The target is a bacterial Rlx domain protein, and the sequence used here may be just one domain of it.

Target sequence: MATIKLARSTSCSRCINYAEPRATVKSGFNCDVNYAKTQMKATRMIYGKDDKVQAHTLIQSFKPGEVTPEQANKLGYQLAEKVADGHQVAIYTHTDKDHIHNHLVINSVNMDTGLKFQAHGQKAIQEVKDMNDQMC

Starting binder, a 74-residue minibinder: DDNDPEANAAFAVYMPMVEFAAENNYSGIDFEMDPKTMSFAQMVATLRRYLNEFRKKFGPKAVAALERRVKALE

The site centres on the target strand from T3 to S9, the loop at T10 and S11, and the helix bearing R14 and Y18. Neighbouring strands contribute I59, H101 and H103, while K5, R8, R22 and K97 add positive charge. The binder meets this surface mainly with its first helix and the loop that follows. All structures and outcomes here come from computational prediction, and none has been measured in an assay. Each candidate is compared with the parent sequence, the best design so far, and its substitutions are kept only if it ranks higher.

Q: What does E19Q/A21L do in the binder's first helix?

A: The candidate ranks lower. In the parent sequence, binder E19 forms salt bridges with target R22 and K97 and hydrogen bonds with Y18 and H103, while binder A21 rests on target K5. The candidate cannot be placed reliably on the target, so either the lost charge or the added bulk could be responsible.

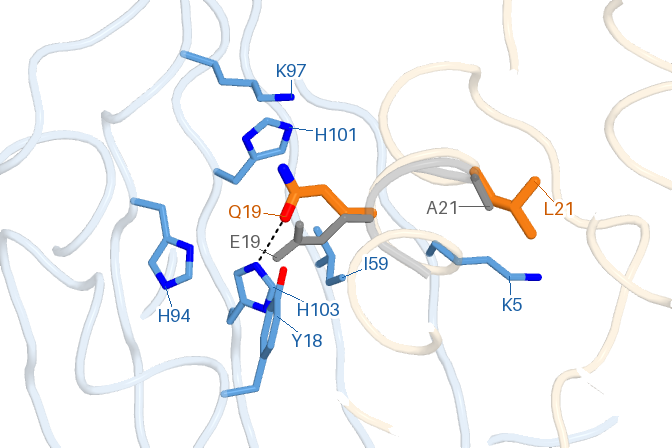
E19Q/A21L is shown near target K5, Y18, K97 and H103, with old side chains gray, new ones orange and target residues blue. In every panel, a dashed line is a polar contact in that particular model; a bond that most other predictions lack is treated as absent in the text.

Q: How does E32F fare in the following loop?

A: Predicted binding is about the same. Binder E32 had a salt bridge with target R8, whereas the phenylalanine lies against R8 and T10. Binder M33 also loses its backbone hydrogen bond to target T10. The added packing may offset these polar losses.

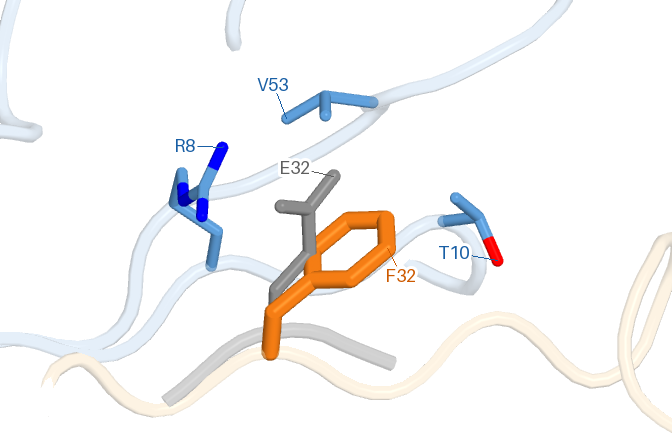
E32F is shown with target R8, T10 and V53.

Q: What about reversing a charge with E19R?

A: It is predicted to be harmless. The arginine gives up the glutamate's salt bridges and sits near the like charge of target K97, but it pairs with target D96 and hydrogen-bonds to H101. These new partners plausibly compensate.

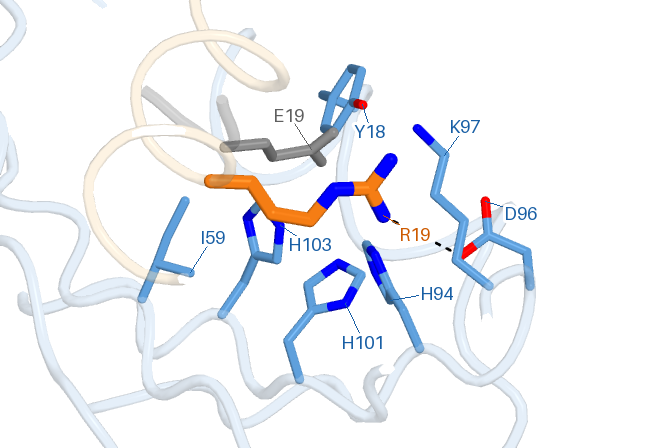
E19R is shown among target D96, K97, H101 and H103.

Q: What happens when D30W/K36Y puts aromatic rings in the loop?

A: The ranking hardly moves. Binder W30 replaces a salt bridge to target R8 with packing against R8, H120 and G121. Binder Y36 leans on target T10, where the lysine had bonded to the backbone of target D50. Polar contacts seem to be traded evenly for surface contact.

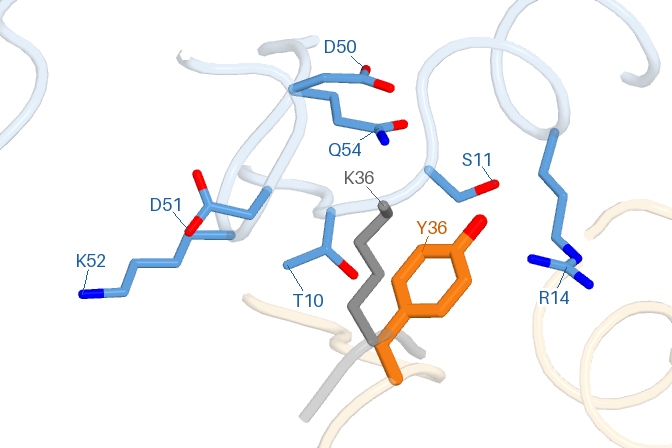
K36Y is shown near target T10, S11 and D50.

Q: What comes of E32V/M33F in the same loop?

A: Predicted binding is much stronger, and this becomes the parent sequence. Binder V32 stays against target R8 without the salt bridge, and F33 only grazes target T10, where methionine had a backbone hydrogen bond. These local contacts do not explain the gain. Binder F11 now reaches target C15 and Y18, so the pair may help seat the helix.

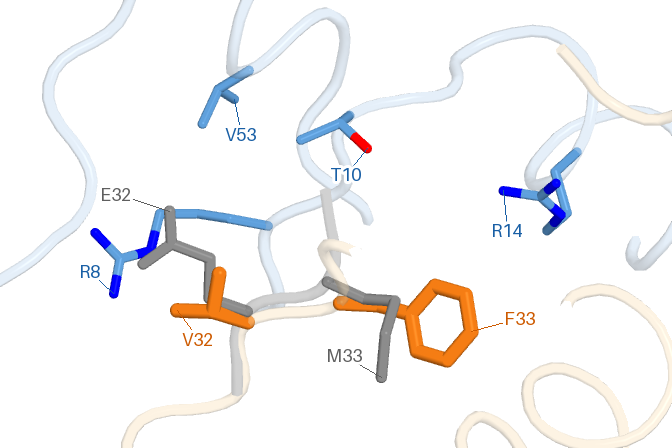
E32V/M33F is shown with target R8, T10 and R14.

Q: Does lengthening the N-terminal acids with D2E/D4E matter?

A: The candidate ranks about level. Binder D2 had hydrogen-bonded to target N17, and D4 scarcely reached target R14. Both glutamates form salt bridges with R14, but such pairs may be worth little on a flexible terminus.

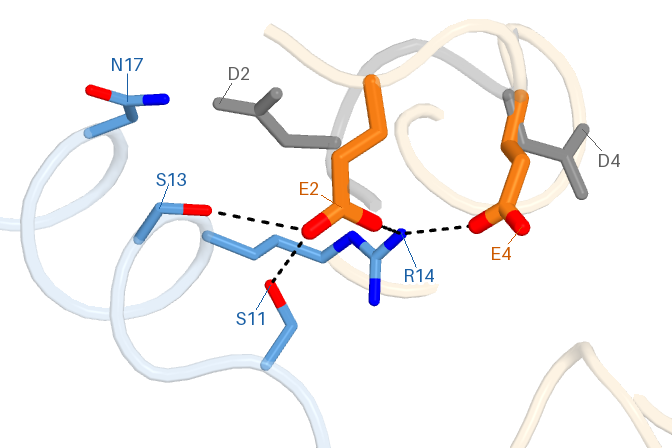
D2E/D4E is shown beside target S13, R14 and N17.

Q: How does D1W/E23N, at the terminus and in the first helix, compare?

A: The modelled interface deteriorates. Binder W1 lies against target R14 in place of a backbone hydrogen bond. Binder N23 still touches target H99 but bonds to S61 instead of H101. Both substitutions remove negative charge near a basic surface, which may be the cost.

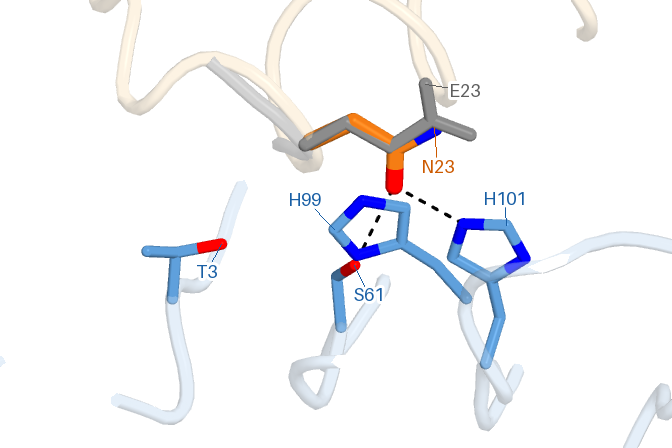
E23N is shown with target S61, H99 and H101.

Q: What is the effect of E19R/F33R?

A: It is computed to be highly unfavorable, and no dependable bound arrangement emerges. The parent sequence has binder E19 paired with target R22 and binder F33 at the edge of target T10. Since E19R alone was tolerated earlier, suspicion falls on F33R or the combined positive charge, although the background has changed too.

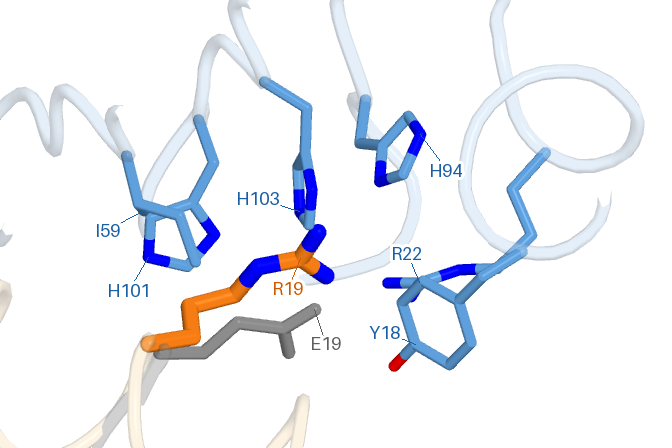
E19R is laid onto the pose of the parent sequence, near target Y18, R22, I59 and H103.

Q: What does I29K do early in the loop?

A: Predicted binding is weaker. The backbone of binder I29 hydrogen-bonded to target K5, which the new lysine hardly contacts, and binder D30 loses its salt bridge to target R8. A positive charge may unsettle the loop along this basic strand.

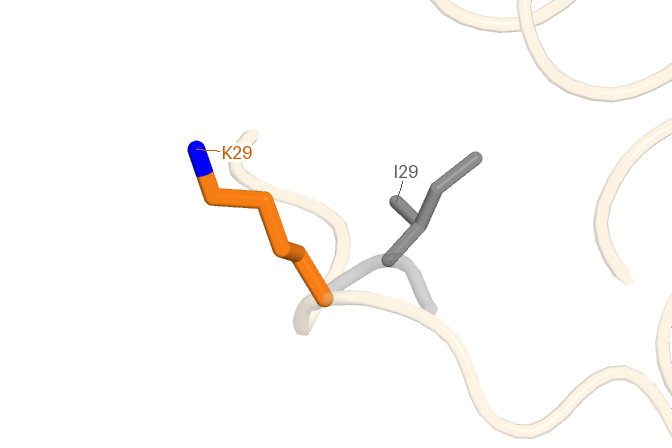
I29K is shown with no target residue close enough to draw.

Q: And D2E/A65F, in the terminus and the third helix?

A: This candidate ranks lower. Binder position 2 moves its hydrogen bond from target N17 to S13, and position 65 has no consistent target contact with either side chain. The contacts do not account for the decline.

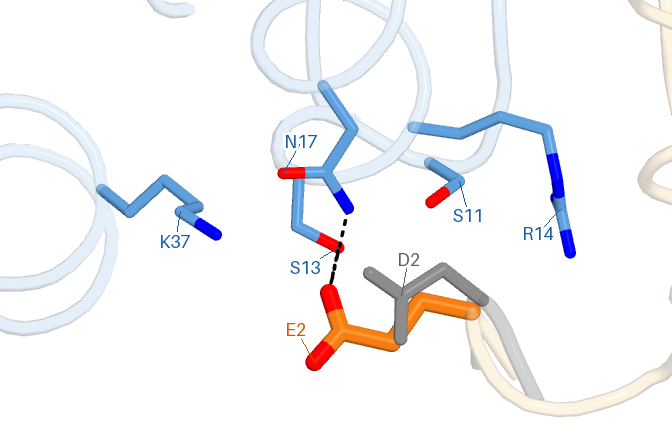
D2E is shown near target S13, N17 and K37.

Q: What follows from replacing the loop proline with P35D?

A: The modelled interface improves greatly, and the substitution is carried forward. Proline only brushed target T10 and R14. Aspartate hydrogen-bonds to T10 through both backbone and side chain and forms a salt bridge with R14, while binder K36 settles against T10. A short acid appears well matched to this neighbouring hydroxyl and positive charge.

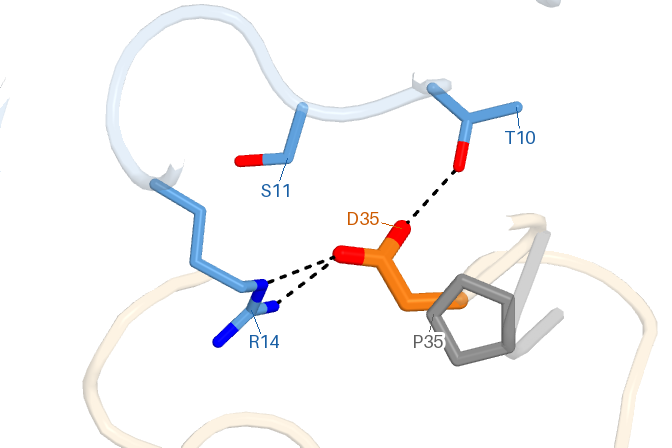
P35D is shown with target T10, S11 and R14.

Q: How does F11W/K36Y, spanning helix and loop, perform?

A: It ranks far lower. Binder F11 lay against target R14, C15 and Y18, and tryptophan exchanges Y18 for S9. Binder Y36 touches target T10 as lysine did, but binder F33 loses its bond to the T10 backbone. The larger ring at 11 may displace the binder, though K36Y could contribute.

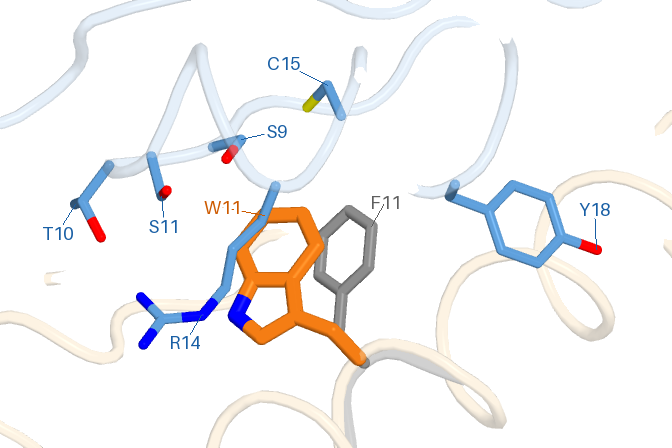
F11W is shown among target S9, R14, C15 and Y18.

Q: What does D2E/V32T bring?

A: It is predicted to be helpful, and both substitutions enter the parent sequence. Binder E2 leaves target N17 for a hydrogen bond with S13 and a salt bridge with K37. Binder T32 keeps valine's branched shape and its contact with target R8, adding a hydrogen bond to it. Earlier pairs containing D2E brought no gain, which points toward threonine without isolating its effect.

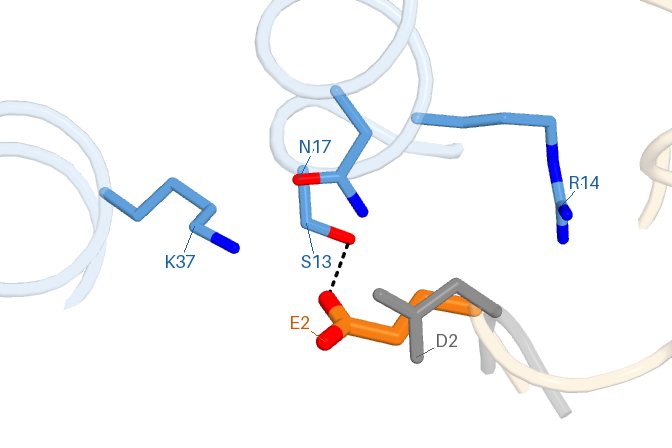
D2E is shown with target S13, R14, N17 and K37.

Q: What about the polar rings of F11Y/D35H?

A: Predicted binding is much weaker. Binder Y11 bonds to the backbone of target S11 but leaves C15 and Y18. Binder H35 still bonds to target T10, yet has a hydrogen bond to R14 in place of the salt bridge. The shifted ring, the lost charge or both may be responsible.

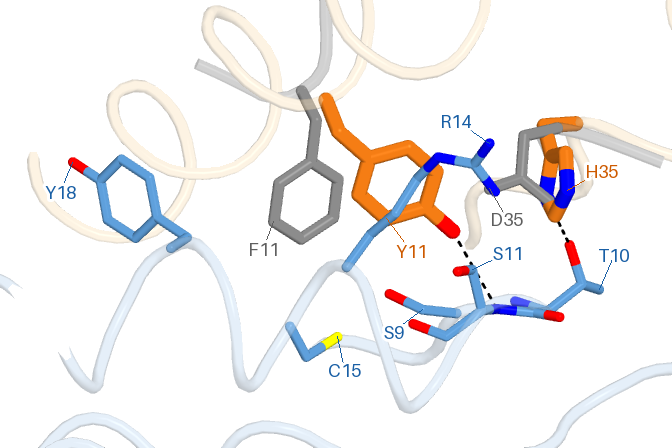
F11Y/D35H is shown with target T10, S11, R14, C15 and Y18.

Q: How does the first helix respond to A7G/A21F?

A: The pair is predicted to be very harmful. Binder position 7 remains marginal to target R14, while F21 loses alanine's contact with target K5. Binder E2 also lets go of target S13. Glycine may loosen the helix, and phenylalanine may not fit where alanine did.

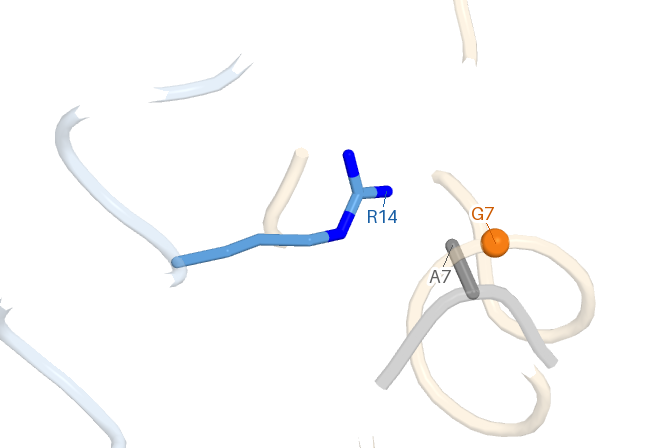
A7G is shown beside target R14.

Q: What happens if F33M restores the starting methionine?

A: The reversion is computed to be unfavorable. Backbone pairing with target R8 and T10 survives, but a further hydrogen bond to T10 disappears, and binder F11 loses target Y18 while gaining S9. This suggests that F33 works indirectly, helping to hold F11 against the target helix.

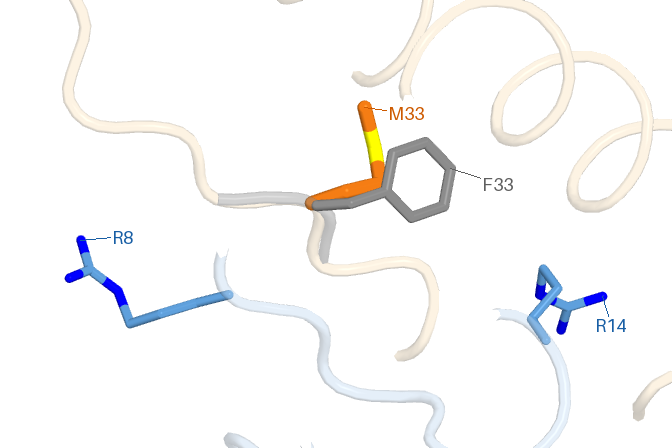
F33M is shown near target R8 and R14.

Q: What does Y14F/P16D change in the first helix?

A: Predicted binding is essentially unchanged. Binder F14 still rests on target A7 but lacks the hydroxyl that bonded to the R8 backbone. Binder D16 trades proline's contact with target Y18 for a salt bridge with K97. The effects may cancel, or both may be small.

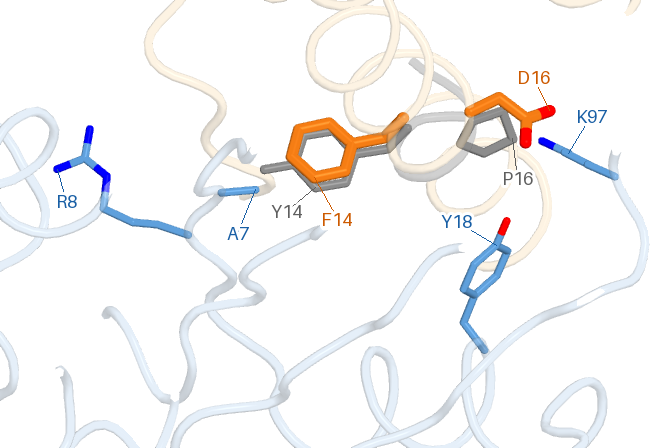
Y14F/P16D is shown with target A7, R8, Y18 and K97.

Q: How does the loop take F31Q?

A: The modelled interface deteriorates sharply. Phenylalanine covered target K5 and A7, whereas glutamine turns toward L6, A119 and H120. Its backbone still pairs with target R8, but binder Y14 and D30 lose their bonds to that residue. The ring probably anchors this stretch against the strand.

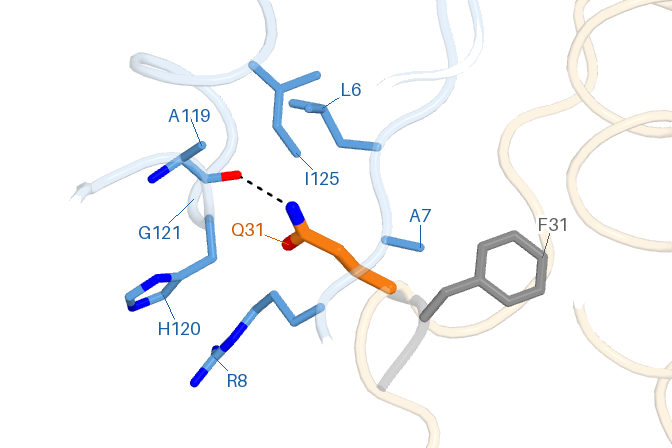
F31Q is shown among target L6, A7, R8, A119 and H120.

Q: What results from the serines of D30S/T32S?

A: The candidate ranks far lower. Binder D30 and T32 held target R8 through a salt bridge, a hydrogen bond and packing. Now S30 has no lasting contact and S32 only skims R8. Binder E19 and E23 also lose salt bridges to target R22 and K97, respectively, suggesting that the disturbance spreads to the helix.

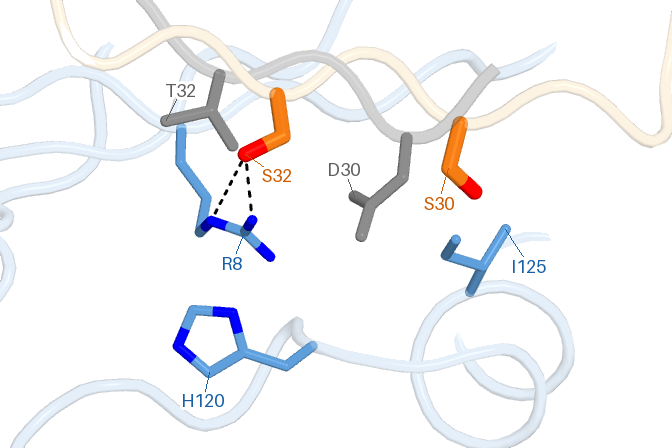
D30S/T32S is shown with target R8, H120 and I125.

The best design overall carries D2E/E32T/M33F/P35D relative to the start. It ranks far higher than the starting binder, and its interface is predicted with confidence.

Final sequence: DENDPEANAAFAVYMPMVEFAAENNYSGIDFTFDDKTMSFAQMVATLRRYLNEFRKKFGPKAVAALERRVKALE

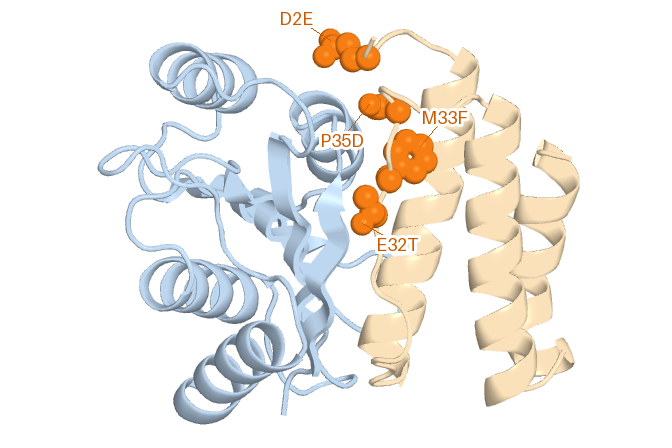
The whole final complex is shown with the target pale blue, the binder pale orange and the side chains that differ from the start as orange spheres.

Q: What does this target want from a binder?

A: The predictions favor a loop whose backbone pairs with target R8 and T10, supported by phenylalanines at binder positions 31 and 33. They favor aspartate at 35 to engage target T10 and R14. Around target R8, the preferred binder combination is an acid at 30 and a branched residue at 32, with threonine performing best in the company of E2. Aromatics at 30 or 32 were tolerated in the starting background.

On the binder's first helix, the favored design sets F11 against target R14, C15 and Y18, with M15, V18 and the small A21 and A22 covering the adjoining surface. Binder E19 and E23 complement target R22, K97 and the nearby histidines, although arginine at 19 was tolerated on its own.

The predictions argue against lysine at binder position 29, glutamine at 31 and a return to methionine at 33. With less certainty, because the substitutions came in pairs, they also discourage larger or more polar rings at 11, bulk at 21, glycine at 7, arginine at 33, histidine at 35, serines at 30 and 32, and removing the acids at 1 and 23.